Editing a minibinder against a plant Yippee-like protein

The starting design was an 89-residue, largely helical minibinder set against Protein yippee-like from flowering plants (Mesangiospermae).

Target: MGRIFTVELEGRSYSCKSCKTHLALADDLISRSFYCQRGKAYLFNNVVNFTIGELEERLMLSGLHTVADIFCCCCGQIVGWKYESAHERNQKYKEGKFVLERGRIVDEMDFSTEFRIESCVSMSDAENA

Starting binder: GLSEEDKYLIKYLAVQAYLKYGKKGPKEFLKWLKENFPEYYEKIKSSKSVKEYFKMAKGGPEIRIPKKAQKIVLEKLKKEEAKKLIENQ

In silico complex, binder last:
Amino acid sequence: MGRIFTVELEGRSYSCKSCKTHLALADDLISRSFYCQRGKAYLFNNVVNFTIGELEERLMLSGLHTVADIFCCCCGQIVGWKYESAHERNQKYKEGKFVLERGRIVDEMDFSTEFRIESCVSMSDAENA
Amino acid sequence: GLSEEDKYLIKYLAVQAYLKYGKKGPKEFLKWLKENFPEYYEKIKSSKSVKEYFKMAKGGPEIRIPKKAQKIVLEKLKKEEAKKLIENQ
């Protein structure tokens, strides 16, 4: 936010799709099971190199949350959101955590996945929004 | 047909039922819906439509209800029937 420099991450990471700035370590990945309107989303313990937007309340299918969008600090592209608070008790584990939208990030090289795509089973893995 | 607000309300309730009841969620949700919102029940009671709502609940609860629909959905959720299903804690 007031930062002038980017942080370089050591290890396997996810980067901004547009400008390749590091955003999160693979070791900080909590869940790949999130979905948003634009498709798959990943929950992370920590994200770096972002600026944060206005807090707003959003009613998600999982409940009411207060969140702010996050943007790549270098190129300004939206990359996901941060949970500020969750109204529902069973959702409070998200507070302080970050979501990166899968379509806004890239795996740094092929080191972050053990998945063998050549035998990919699902052309129709696109999720409903 | 169903309004966009009603579609989101039904999706929300299905997700909440799954979060509360797990595997029993679809049955409890349909029973509750029939008792409390019979017009919605009649529109979604086909087994295919119900299964799709619970697939979504299982895999993707972070879909936002659009701001346009949010107020109306929250109004409908204030009814005591919805509270009994979702968060009676």
């Amino acid at each position: 936010m007031g930062r002038i420099f980017t942080v370089e991450l050591e290890g396997r990471s996810y980067s901004c799709k547009s400008c390749k700035t590091h955003l999160a370590l693979a070791d900080d990945l909590i869940s790949r099971s999130f979905y948003c309107q634009r498709g798959k989303a990943y929950l992370f313990n920590n994200v770096v190199n972002f600026t944060i937007g206005e807090l707003e309340e959003r009613l998600m299918l999982s409940g009411l949350h207060t969140v702010a969008d996050i943007f790549c600090c270098c190129c300004g592209q939206i990359v996901g959101w941060k949970y500020e608070s969750a109204h529902e008790r069973n959702q409070k584990y998200k507070e302080g955590k970050f979501v990166l939208e899968r379509g806004r990030i890239v795996d740094e090289m092929d080191f972050s996945t053990e998945f063998r795509i050549e035998s990919c089973v699902s052309m129709s893995d696109a999720e409903n929004a | 047909g169903l309004s966009e607000e009603d579609k989101y309300l039904i999706k929300y309730l299905a997700v909440q039922a799954y979060l509360k009841y797990g595997k029993k969620g679809p049955k409890e949700f349909l029973k509750w819906l029939k008792e409390n919102f019979p017009e919605y029940y009649e529109k979604i009671k086909s087994s295919k439509s119900v299964k799709e709502y619970f697939k979504m609940a299982k895999g993707g609860p972070e879909i936002r209800i659009p701001k346009k629909a949010q107020k109306i959905v929250l109004e409908k959720l204030k009814k005591e029937e919805a509270k009994k299903l979702i968060e009676n804690q």

The binder's 61–65 loop lay along the target's strands, pairing backbones with target Y35, L59, L61 and S62, while binder E62 formed a salt bridge with target K94. The first helix covered target L61, and the fifth covered target L59. All structures and binding changes here are a computational model's predictions, not observations. Edits name binder residues, and the parent is the best design at the time.

1. K79L was predicted to be beneficial and was carried forward. Neither side chain held a steady contact with the target, and binder P61 lost its hydrogen bonds to target S62, so the contacts did not explain the gain.

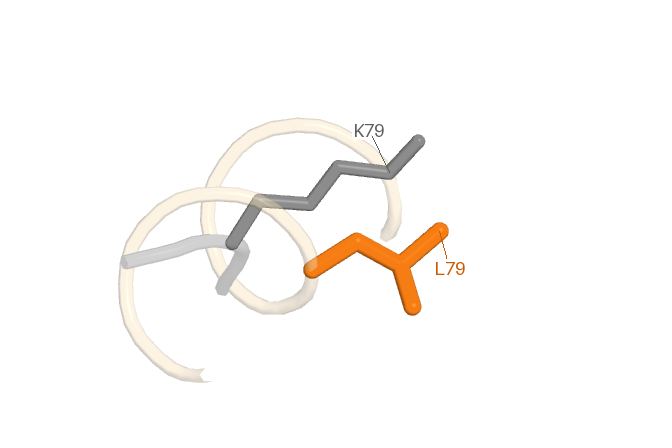
K79L, with no target residue near enough to draw; close-ups show old side chains in gray, new ones in orange and target residues in blue. Throughout, dashed lines are the polar contacts of just the one model drawn; the description keeps to bonds found in a majority of the models.

2. E62N, I65Q and L74M together were computed to be strongly unfavorable, leaving no reliable placement for the binder. E62 had hydrogen-bonded to target S62 and Y83 besides pairing with K94, and I65 had rested against target L59 and L61. Losing the charge and putting a polar group on those leucines were both plausible costs.

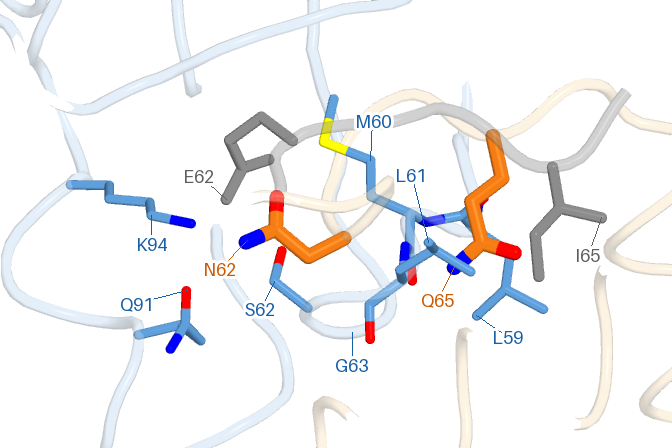
E62N and I65Q near target L59, L61, S62 and K94.

3. L19N, P61V and I63H were predicted to diminish binding. Position 19 remained peripheral, and V61 touched target L61 as proline had. H63 kept the isoleucine's contacts and added target Q37. A polar ring may have suited the site by target C36 and L61 less well, but no edit was isolated.

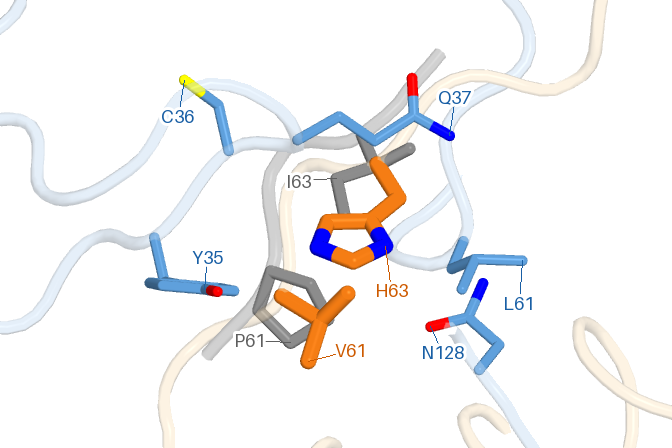
I63H and P61V beside target Y35, C36, Q37 and L61.

4. R64L was inferior by the score. Arginine had bridged to target E56 while lying uncomfortably near the like-charged target R58. Leucine kept the R58 contact and gained a backbone hydrogen bond to target Q37, but gave up the bridge. Binder K67 also lost its bridge to E56, and binder Y12 and Q70 lost a contact and a hydrogen bond, respectively, with target L59. Removing the repulsion was evidently not enough.

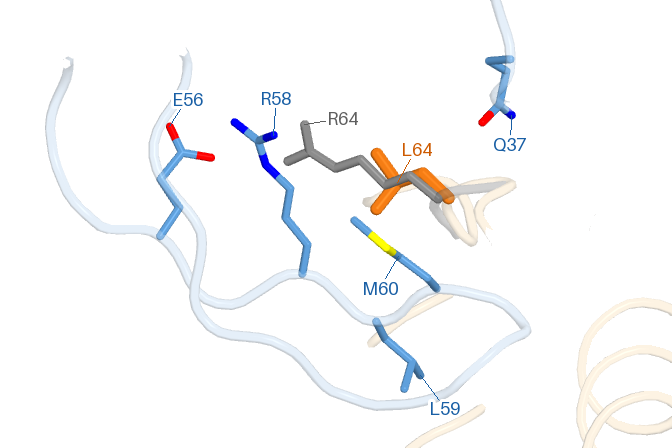
R64L among target Q37, E56 and R58.

5. Y8L, P61S and Q70M were predicted to be severely damaging, and the complex became uncertain. Y8 had only grazed the target, whereas P61 had touched target L61 and Q70 had hydrogen-bonded to the backbone of target L59. Serine may have loosened the loop, and methionine's side chain could not make that bond.

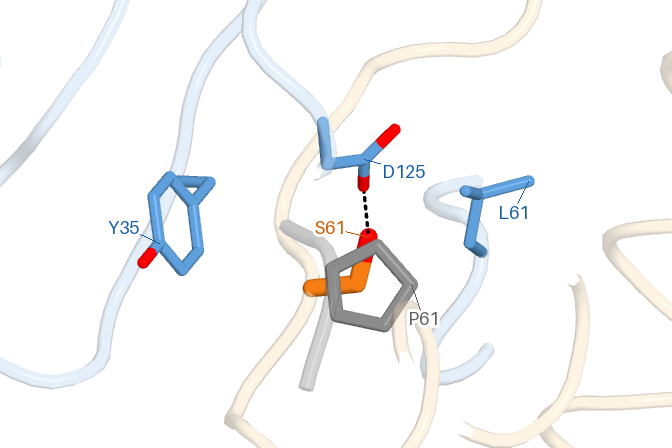
P61S near target Y35 and L61.

6. E62D, I63V and I65F were far inferior by the score, with no dependable binding mode. Aspartate kept the charge but perhaps could not reach target S62, Y83 and K94. Valine offered less surface to target C36 and L61, and phenylalanine may have crowded target L59. Their effects could not be separated.

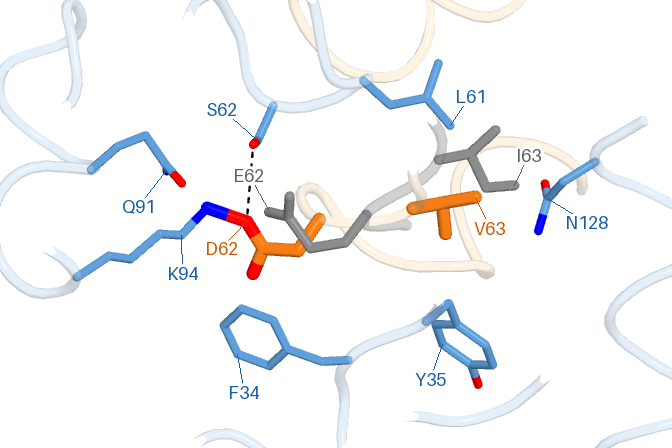
E62D and I63V near target F34, Y35, L61, S62 and K94.

7. W32F, P61M and R64E were predicted to boost binding, and all entered the parent. Position 32 stayed off the interface, and M61 only brushed the target. E64 put a negative charge beside target R58, a plausible benefit, although no salt bridge appeared. The binder Y12, K67 and Q70 interactions lost in trial 4 disappeared here too, so they seemed dispensable.

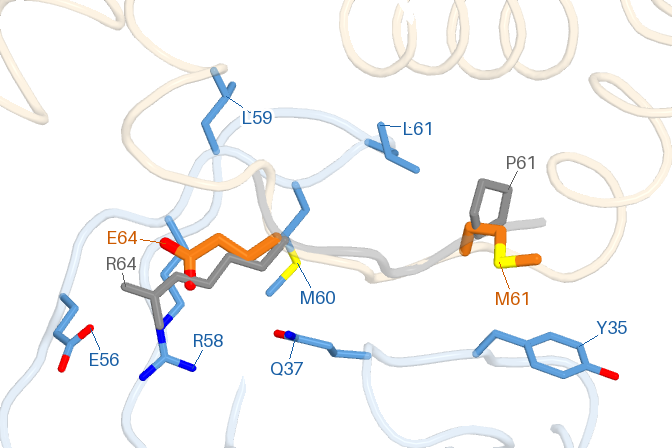
R64E and P61M with target Y35, E56, R58 and L61.

8. Q16E, K20Y and L74Y were predicted to be highly deleterious, and the binder could not be placed with confidence. Q16 had hydrogen-bonded to the backbone of target L61 and S62; glutamate lacks the amide's donor, which may have mattered. K20 had been marginal, while L74 had leaned on target L59.

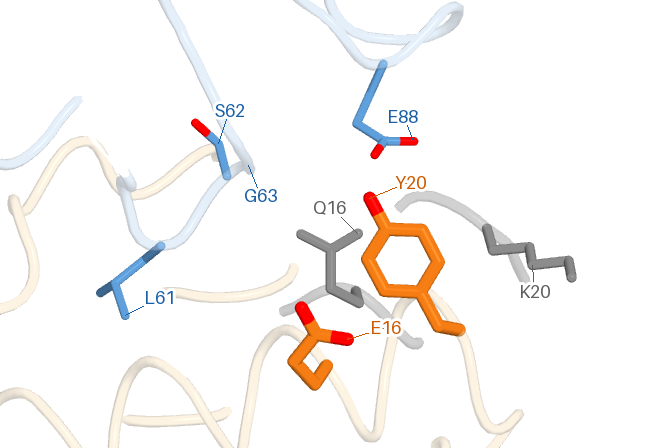
Q16E and K20Y near target L61, S62, G63 and E88.

9. L19N, G60V and K76L were computed to be favorable and were kept. Where glycine had skimmed the surface, V60 made backbone hydrogen bonds with target S33 and Y35 and touched F34. Binder I63 also reached target Q37. N19 had less contact with target S62 than leucine had, and position 76 stayed clear. The longer strand pairing was the likeliest source of the gain.

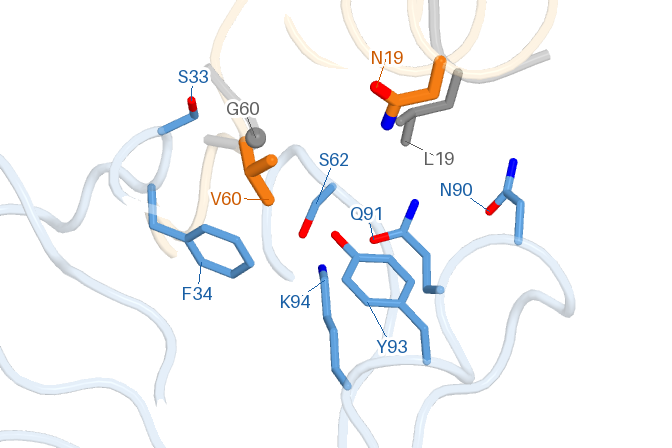
G60V and L19N near target S33, F34, S62, N90 and Q91.

10. E62K, L77M and E81R were predicted to diminish binding sharply, and no trustworthy arrangement emerged. Lysine reversed the charge facing target K94, a likely repulsion. The variant also replaced E81, which had hydrogen-bonded to target H87, and L77, which had been at the fringe.

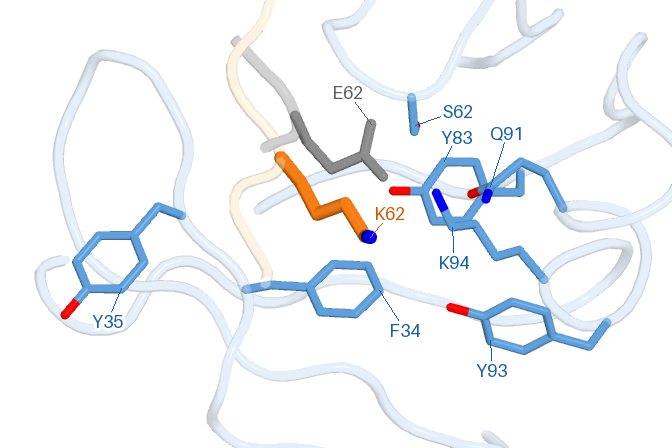
E62K among target F34, S62, Y83 and K94.

11. Y12R, I65Q and E80D were computed to be very unfavorable, leaving the binder's position unresolved. Y12 had covered target L61, I65 had lain against target L59, M60 and L61, and E80 had made no steady contact. Charged and polar replacements probably suited this hydrophobic patch poorly.

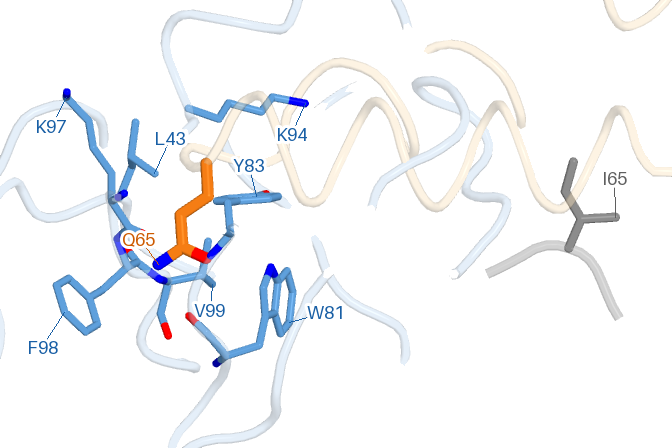
I65Q, overlaid on the parent's pose, with target W81, Y83, K94 and F98.

12. E64Y alone was predicted to be strongly deleterious. Tyrosine touched target R58 just as glutamate had, so contact alone did not explain the drop. Taken with the arginine and leucine results, it suggested that this site preferred a negative charge, though ring bulk may also have hurt.

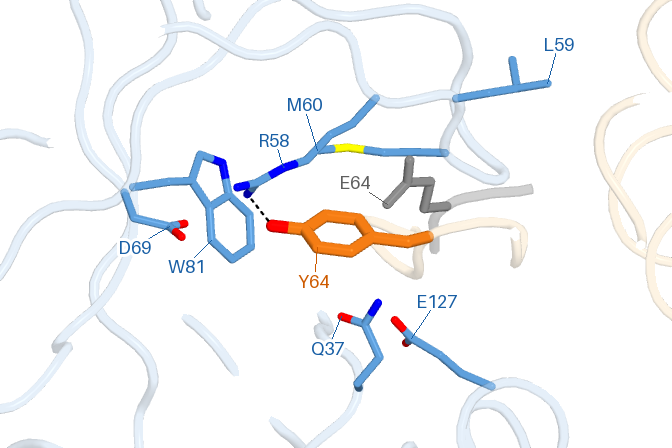
E64Y near target Q37, R58, M60 and D69.

13. E62Q, E81D and K84Y were far inferior by the score, and the docking became unreliable. Glutamine retained the length of E62 but not the charge paired with target K94. Tyrosine likewise could not keep the salt bridge from K84 to target E88, and aspartate shortened the side chain that had reached target H87. Any of these could have contributed.

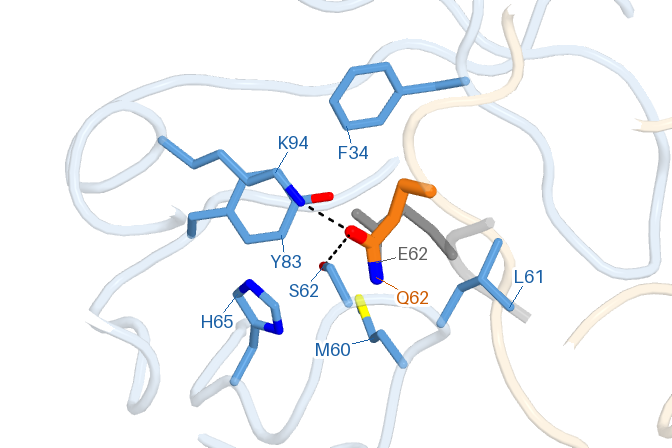
E62Q among target F34, S62, Y83 and K94.

14. E64F, Q70N and E81D were predicted to be markedly damaging. F64 touched target M60 as well as R58, and N70 still met target L59, but D81 lost target H87 and binder I63 lost target Q37. The result echoed trial 12, where an aromatic at 64 had sufficed for a large drop.

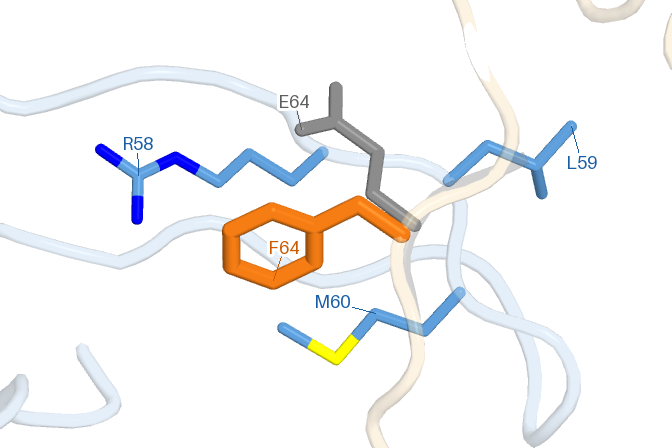
E64F beside target R58, L59 and M60.

15. G25A, G59N and V60G were predicted to be advantageous and became the parent. N59 settled against target Y35, which glycine had only skirted. The restored G60 lost the contact with target F34 but kept both backbone bonds, so that pairing did not require valine. A25 made no steady contact, though alanine may have stabilized its helix.

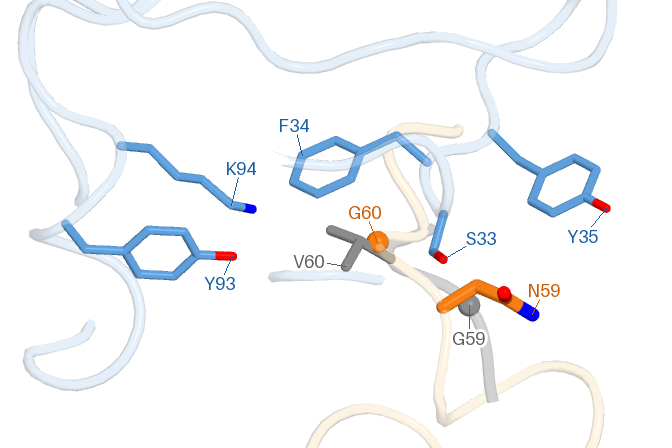
V60G and G59N along target S33, F34 and Y35.

16. V73F, L74W and Q89Y were predicted to be neutral and were not kept. Both new rings on the fifth helix still met target L59, and W74 also reached target L64. Y89 traded a backbone hydrogen bond to target R89 for contact with target H87. The extra bulk brought no net gain.

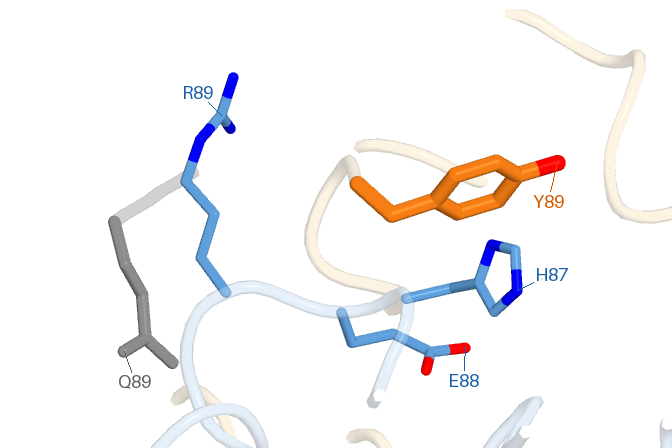
Q89Y near target H87, E88 and R89.

The best design came from trial 15 and was far superior to the start by the score, with a confidently modelled interface. It carried L19N, G25A, W32F, G59N, P61M, R64E, K76L and K79L.

Final binder: GLSEEDKYLIKYLAVQAYNKYGKKAPKEFLKFLKENFPEYYEKIKSSKSVKEYFKMAKNGMEIEIPKKAQKIVLELLKLEEAKKLIENQ

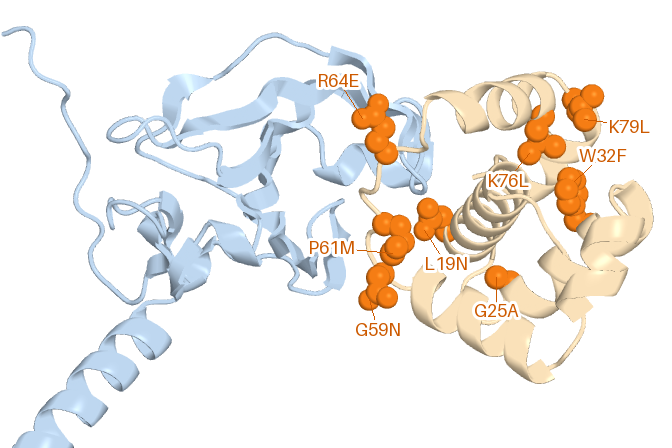
The final complex, with the target pale blue, the binder pale orange and side chains differing from the start as orange spheres.

The predictions favored a binder whose 60–65 loop paired its backbone with target S33, Y35, L59, L61 and S62. They favored glutamate at binder 62, facing target S62, Y83 and K94, and at 64, beside target R58. Around target L59 and L61 they favored largely nonpolar cover from binder Y12, V15, M61, I63, I65, V73 and L74, with Q16 bonding to the target backbone.

The clearest thing to avoid was an aromatic at binder 64. The predictions also disfavored every variant that replaced E62 or Q16, or put polar residues at 63 or 65 or arginine at 12, although those edits always came with others.